# Side-chain requirements of a minibinder interface with a HigA antidote protein

The starting design was an 87-residue helical minibinder, modelled against an addiction module antidote protein of the HigA family from Betaproteobacteria. All structures and effects on binding were predicted computationally rather than measured.

Target sequence: MNALNHPHPGLILREDVIVPLGLTVGDAVEKLGMSRTAFSRVINAKAGISPDLAIRLETAGISSARFWIALQAEYDLEKAKQHKQPKVARLMVKPALT

Starting design: SDEELEEYLENLVTIARNPGGTRLIQLELKHGPETSDIPEPVRGAFERVLREVEESGIEDPEERADYIRRLVAKYGEELIREVRRRQ

Co-folded model of the target and the binder:
């Protein structure tokens, strides 16, 4: 369980889509055209929502592909911010003149 | 198509009627205007929901979320009826 402000999108898919729609994992993978193993990794937060899956969710009538991609990006960004980053210099260098 | 719109709305309403769908509904409203190619009638309904929530004066986060979810279900059902009349 992740303490981030942005929950893993796979958990949103499981808890806010699959469960409320009354779908089994078997029903979902059949409709989405993916393996049970790949889908299980996503809904157990072991893999992210790929662009391919985002497109399939849109085609299946669940939000838009851009929505799922945005959720994944927000999660990845927040998670990356939780570990130490190196010192980074600005890319724009101004002349010494004033 | 009307068939795709009806399916989208049926899924949306089913999720919105379930308290378990609360986070998805809030995220849809947060991201819809910026990131979504959501159907135009659905975009209009989301804008109406946001306006009504603001006008309600509800400040408690959980109460707002519940109200949002219920409004989404209400307007989604209205849109489903409209789509079905066209068929």
């Amino acid at each position: 369980m992740n303490a981030l402000n942005h929950p893993h999108p796979g958990l949103i898919l499981r808890e806010d889509v699959i469960v409320p729609l009354g779908l089994t994992v078997g029903d979902a993978v059949e409709k989405l055209g993916m393996s049970r193993t790949a889908f299980s990794r996503v809904i157990n937060a072991k893999a992210g929502i790929s662009p391919d899956l985002a497109i399939r969710l849109e085609t299946a009538g669940i939000s838009s592909a851009r929505f799922w991609i945005a959720l994944q990006a927000e999660y990845d960004l927040e998670k990356a911010k939780q570990h130490k980053q190196p010192k980074v210099a600005r890319l724009m260098v101004k002349p010494a003149l004033t | 198509s009307d068939e795709e719109l009806e399916e989208y709305l049926e899924n949306l309403v089913t999720i919105a009627r379930n308290p378990g769908g609360t986070r998805l509904i809030q995220l849809e409203l947060k991201h819809g205007p910026e990131t979504s190619d959501i159907p135009e009638p659905v975009r209009g309904a989301f804008e109406r929901v946001l306006r009504e929530v603001e006008e309600s004066g509800i400040e408690d986060p959980e109460e707002r979320a519940d109200y949002i979810r219920r409004l989404v279900a209400k307007y989604g059902e209205e849109l489903i009826r409209e789509v079905r009349r066209r068929q």

On the binder's first helix, Thr14 and Ile15 rested against target Leu21, while Tyr8 and Asn11 met the target loop from Gly61 to Ser63. The second helix placed Leu24 and Leu27 against target Ile12 and Phe67, and paired Arg23 with target Glu15 and Asp16. In the following loop, Thr35 and Asp37 contacted target Arg66.

Each variant was compared with its parent sequence, the best design available at that point. Residues below belong to the binder unless assigned to the target.

## The two helices and their adjoining loops

The variant combining Gly21 to His with Ser36 to Gln was predicted to bind far more weakly than the parent sequence. Gly21 had only grazed target Asp16 and Pro20, and Ser36 had no persistent contact, yet no reliable complex emerged. The contacts did not explain this, although the turn may have needed the flexibility of glycine.

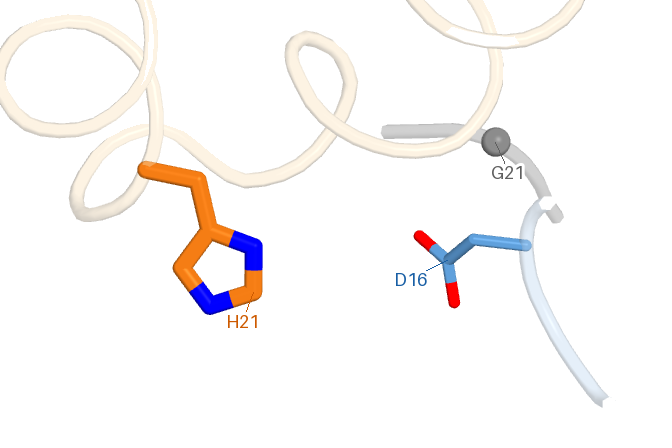
Gly21 to His, overlaid on the parent pose near target Asp16, with the old side chain in gray, the new one in orange and the target in blue. Here and below, any dashes link polar atoms that lie close in one sampled model; the text counts only contacts that most of the models share.

With Thr22 to Ser, Leu27 to Ile and Glu28 to Asp in the second helix, binding was likely to be much poorer. Leu27 had touched target Ile12, Phe67 and Leu71, and Glu28 had hydrogen-bonded to target Ser63. The variant could not be placed with confidence, perhaps because altered branching and shorter side chains spoiled the fit.

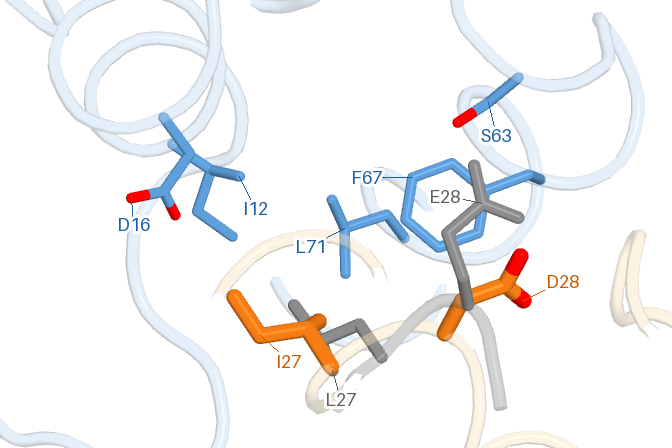
Leu27 to Ile and Glu28 to Asp, with target Ile12, Ser63, Phe67 and Leu71.

Ile15 to Val severely compromised predicted affinity. Isoleucine had lain against target Val17 and Leu21, and with one carbon removed the binding mode became uncertain. This nonpolar patch appeared to require the longer reach.

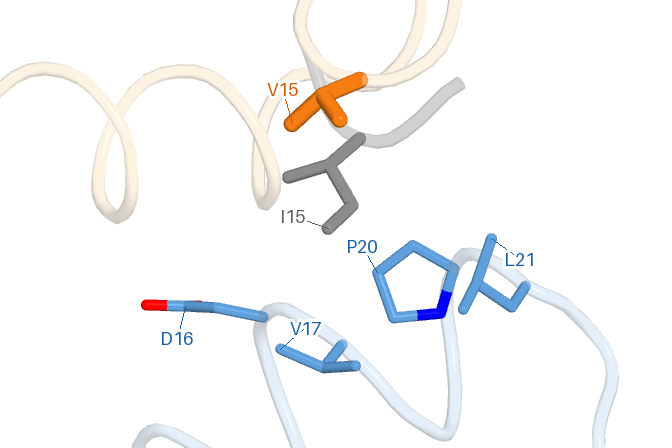
Ile15 to Val beside target Val17, Pro20 and Leu21.

The Thr35 to Asp variant was expected to bind far more strongly than the parent sequence, and was carried forward. Threonine had simply leaned on target Arg66. Aspartate kept that contact while adding a salt bridge to the arginine and a hydrogen bond to target Ser64, suggesting that a short carboxylate suited both neighbours.

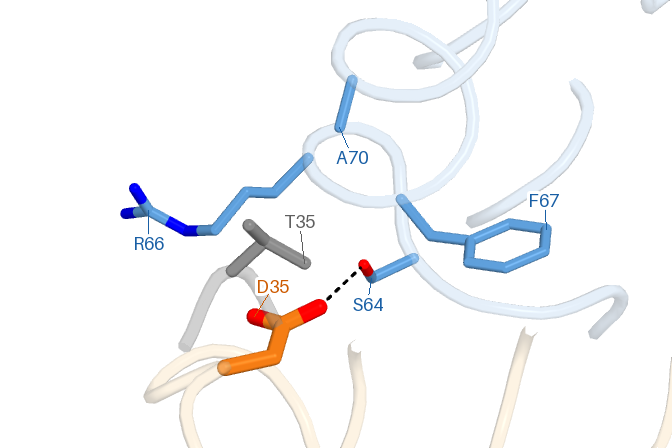
Thr35 to Asp beside target Ser64 and Arg66.

## The hydrophobic centre and its flanks

When Leu24 to Phe and Glu28 to Leu were made together, binding was likely to be better, and both were retained. The ring preserved the contacts with target Ile12, Asp16, Val17, Phe67 and Trp68 and extended to target Ile62 and Ser63, plausibly filling the site more completely. Leu28 stayed against target Phe67 without the former hydrogen bond to target Ser63. Meanwhile, Tyr8 gained a hydrogen bond to the target backbone and Asn11 lost one. The contributions of the two substitutions could not be separated.

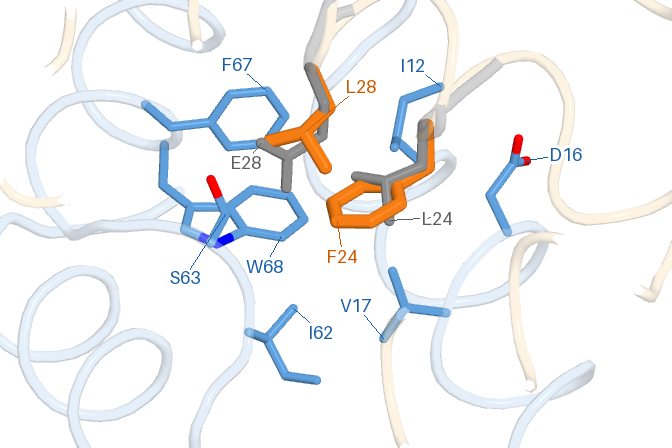
Leu24 to Phe and Glu28 to Leu among target Val17, Ile62, Ser63, Phe67 and Trp68.

Ile15 to Leu with Asp35 to Thr sharply reduced computed affinity. Leucine touched target Leu21 but missed target Val17, while threonine gave up the bonds to target Ser64 and Arg66. Given the earlier gain from aspartate, the reversion could have accounted for much of the loss, leaving the cost of leucine uncertain.

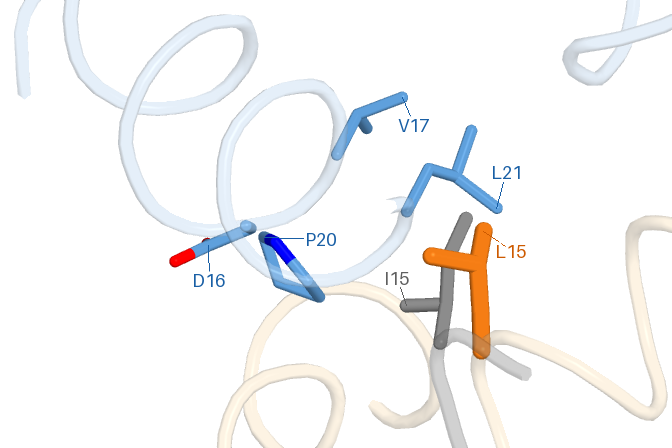
Ile15 to Leu beside target Val17 and Leu21.

The variant carrying Phe24 to Leu, Leu27 to Phe and Asp37 to Glu was predicted to bind much more weakly than the parent sequence. It moved the aromatic ring one helical turn away from its broad contact site and lengthened the acid paired with target Arg66. No dependable pose resulted, so the cause remained unresolved.

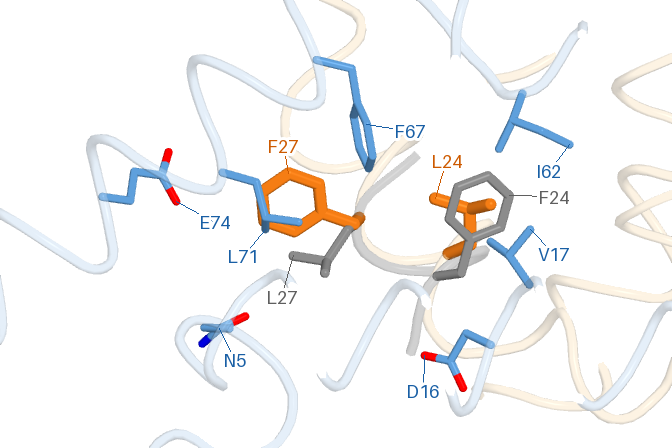
Phe24 to Leu and Leu27 to Phe, with target Val17, Ile62, Phe67 and Leu71.

With Tyr8 to Arg, binding was likely to be far poorer. Tyrosine had covered target Gly61 and Ser63 and hydrogen-bonded to the backbone of the latter. Arginine yielded no convincing complex, possibly because a long, positively charged side chain was ill suited to this loop.

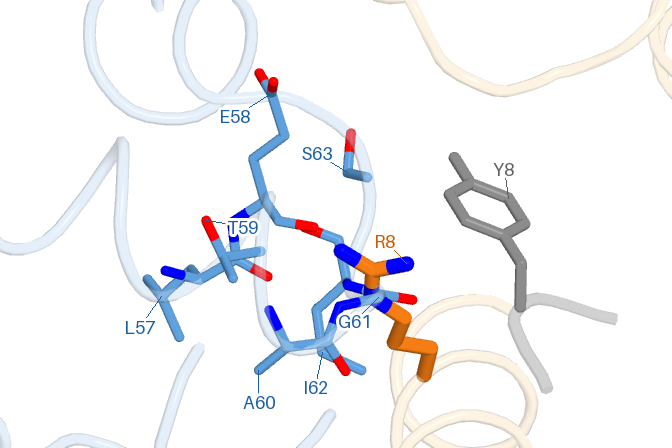
Tyr8 to Arg, overlaid on the parent pose beside target Leu57 through Ser63.

Together, Arg23 to His, His31 to Lys and Asp37 to Gln greatly lowered modelled affinity. Salt bridges were lost from position 23 to target Glu15 and Asp16, and from position 37 to target Arg66, while positions 23, 24 and 27 all parted from target Ile12. A new salt bridge between Lys31 and target Glu74 apparently could not compensate.

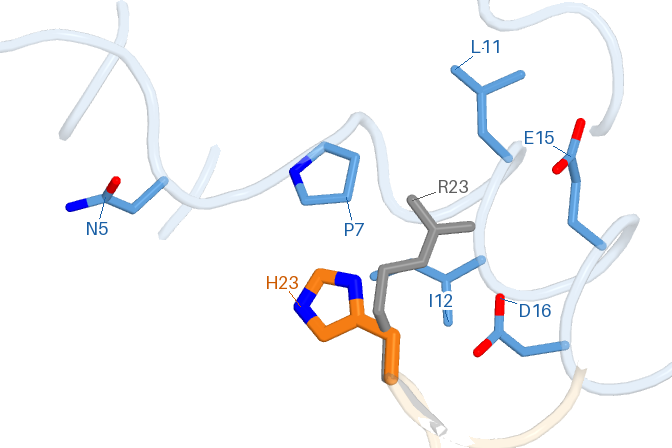
Arg23 to His near target Pro7, Ile12, Glu15 and Asp16.

The variant with Asn11 to Ile, Leu27 to Ala and Phe46 to Leu was expected to bind more strongly than the parent sequence, and all three were kept. Ile11 added target Gly61 to the existing contacts with target Leu21 and Ile62, a setting that plausibly favored a nonpolar residue. Ala27 retained only target Phe67, and position 46, in the third helix, had no stable target contact before or after. The gain came despite reduced packing by the second helix and could not be assigned to one substitution.

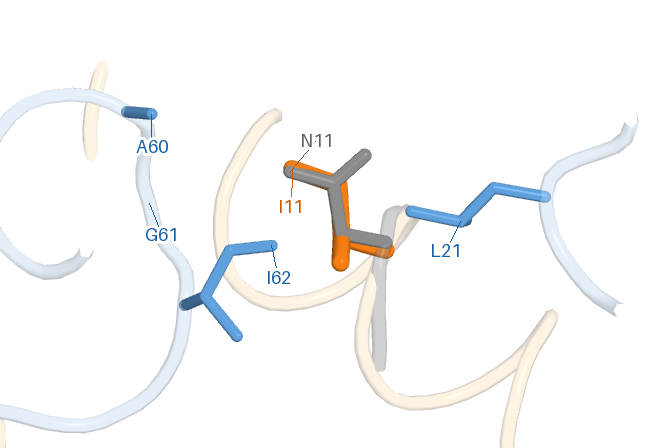
Asn11 to Ile beside target Leu21, Gly61 and Ile62.

When Gly20 to Tyr, Phe24 to Asn and Leu28 to Val were introduced, binding was likely to be much poorer. The binder no longer adopted a well-defined position. A small polar amide was probably a poor replacement for the ring against target Val17, Phe67 and Trp68, although the bulkier turn or the shorter residue 28 may have contributed.

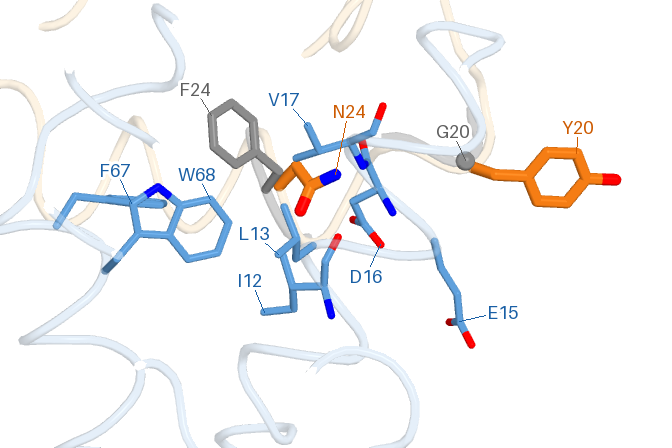
Phe24 to Asn and Gly20 to Tyr, overlaid on the parent pose with target Asp16, Val17, Phe67 and Trp68.

Phe24 to Leu with Asp35 to Val strongly compromised predicted affinity. Leucine fell short of target Val17, Ile62 and Ser63. Valine could not hydrogen-bond to target Ser64, although Asp37 took up that role, and Ser36 lost a hydrogen bond it had by then formed with target Arg66. Either substitution could have been costly.

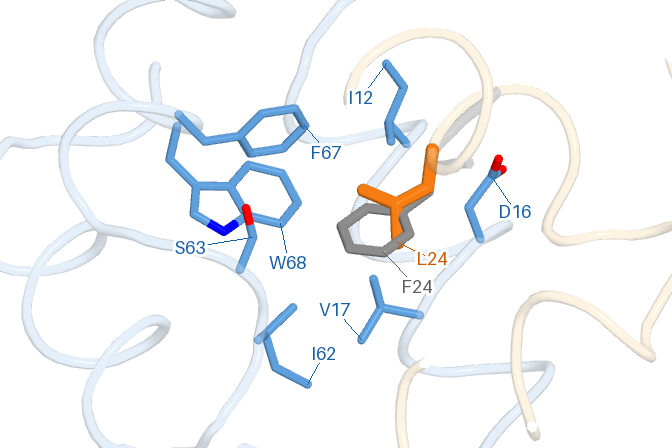
Phe24 to Leu among target Val17, Ile62, Ser63, Phe67 and Trp68.

## The rim of the interface

The Gly20 to Leu variant was predicted to bind on par with the parent sequence, and was not adopted. Like glycine, leucine only brushed target Glu15, Asp16 and Pro20, with an additional glancing contact at target Val19. The larger side chain seemed to find little surface to bury.

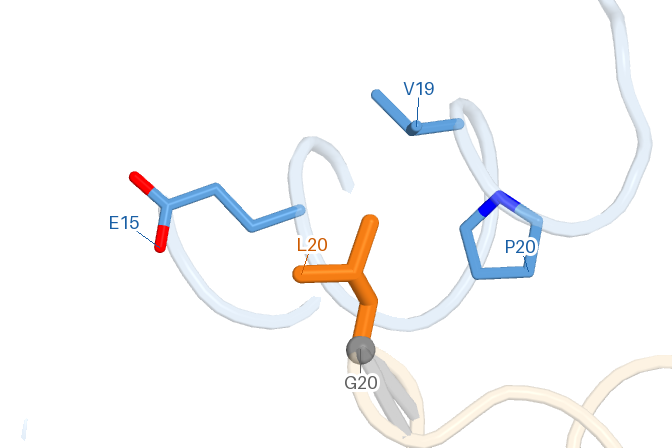
Gly20 to Leu near target Glu15, Val19 and Pro20.

With Asp35 to Trp, binding was likely to be far poorer. The indole spread across target Arg66, Phe67 and Ala70, but the hydrogen bond to target Ser64 disappeared, as did the bonds from Ser36 and Asp37 to target Arg66. Added packing appeared to be no substitute for this polar network.

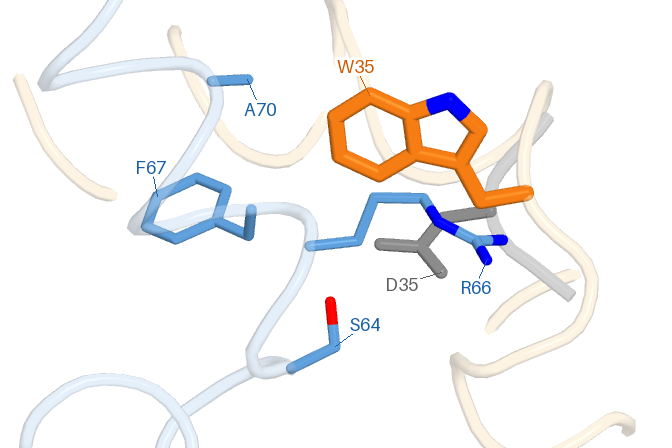
Asp35 to Trp with target Ser64, Arg66, Phe67 and Ala70.

Asp35 to Thr with Leu50 to Lys reduced computed affinity. Threonine lost target Ser64 and scarcely reached target Arg66, which also lost its hydrogen bond from Ser36. Position 50, in the third helix, made no lasting target contact in either form, so the loop was the likelier cause, though an effect on the fold remained possible.

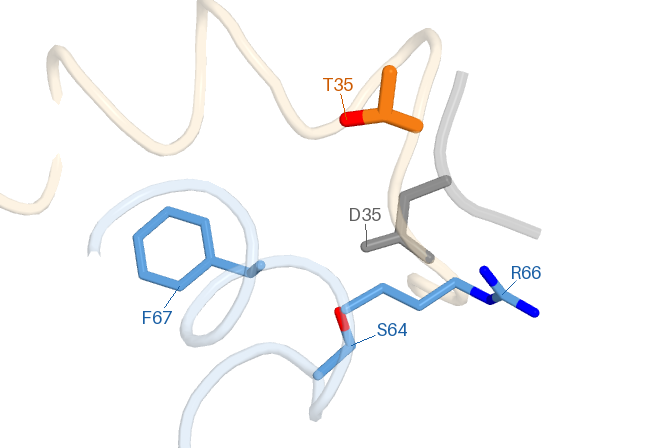
Asp35 to Thr beside target Ser64, Arg66 and Phe67.

The Arg23 to Leu variant was expected to bind more weakly than the parent sequence. Leucine preserved the contact with target Ile12 and the main-chain hydrogen bond to target Asp16, but not the salt bridges to target Glu15 and Asp16. Ile15 also lost touch with target Leu21. As with histidine, the result pointed to a role for positive charge here.

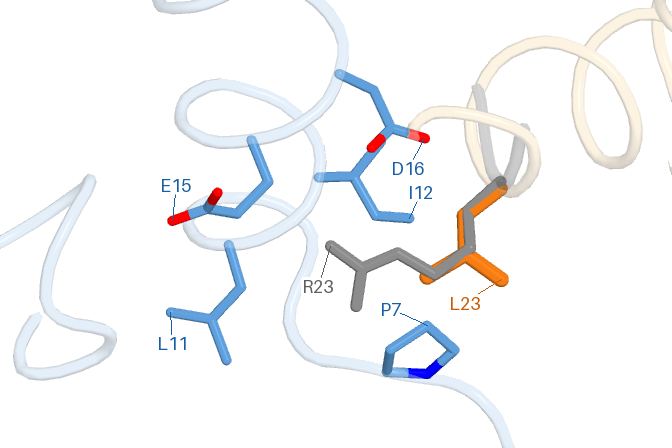
Arg23 to Leu near target Ile12, Glu15 and Asp16.

Tyr8 to Val spared predicted affinity, and the parent sequence was retained. Valine still touched target Gly61 but neither contacted nor hydrogen-bonded to target Ser63. Those interactions thus seemed dispensable, implying that the earlier arginine result reflected the incoming side chain more than the loss of tyrosine.

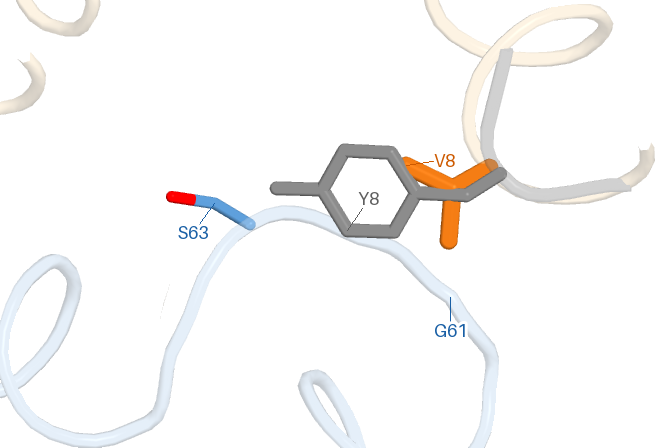
Tyr8 to Val beside target Gly61 and Ser63.

## The interface as a whole

The best design carried Asn11 to Ile, Leu24 to Phe, Leu27 to Ala, Glu28 to Leu, Thr35 to Asp and Phe46 to Leu. Its interface was modelled with confidence, and it was predicted to bind far better than the starting design.

Final sequence: SDEELEEYLEILVTIARNPGGTRFIQALLKHGPEDSDIPEPVRGALERVLREVEESGIEDPEERADYIRRLVAKYGEELIREVRRRQ

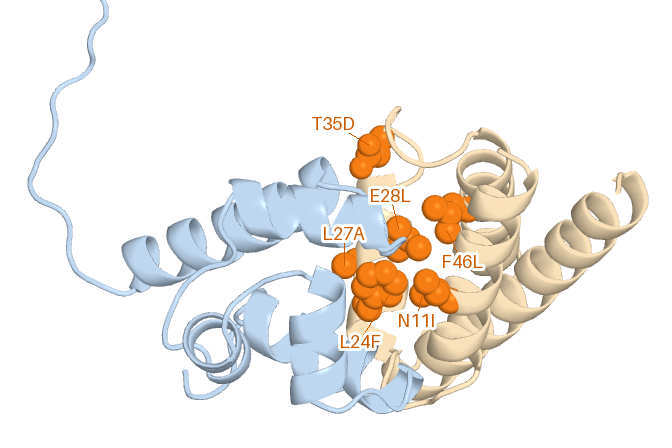
The final complex, with the target in pale blue, the binder in pale orange and side chains that differ from the start as orange spheres.

The predictions favored a hydrophobic centre flanked by complementary charges. At the centre, they preferred an aromatic ring at position 24 against target Val17, Ile62, Phe67 and Trp68, although that position was never changed alone, and isoleucine at position 15 against target Val17 and Leu21. Nonpolar Ile11, Ala27 and Leu28 completed this surface, each supported only in combination. On one flank, Arg23 matched target Glu15 and Asp16. On the other, Asp35, the only substitution to improve predicted binding on its own, joined Ser36 and Asp37 around target Ser64 and Arg66.

Leucine at position 20 and valine at position 8 were tolerated. The predictions argued against uncharged replacements for Asp35 or Arg23, shortening Ile15 and placing arginine at position 8, and, less directly, against a smaller or polar residue at position 24.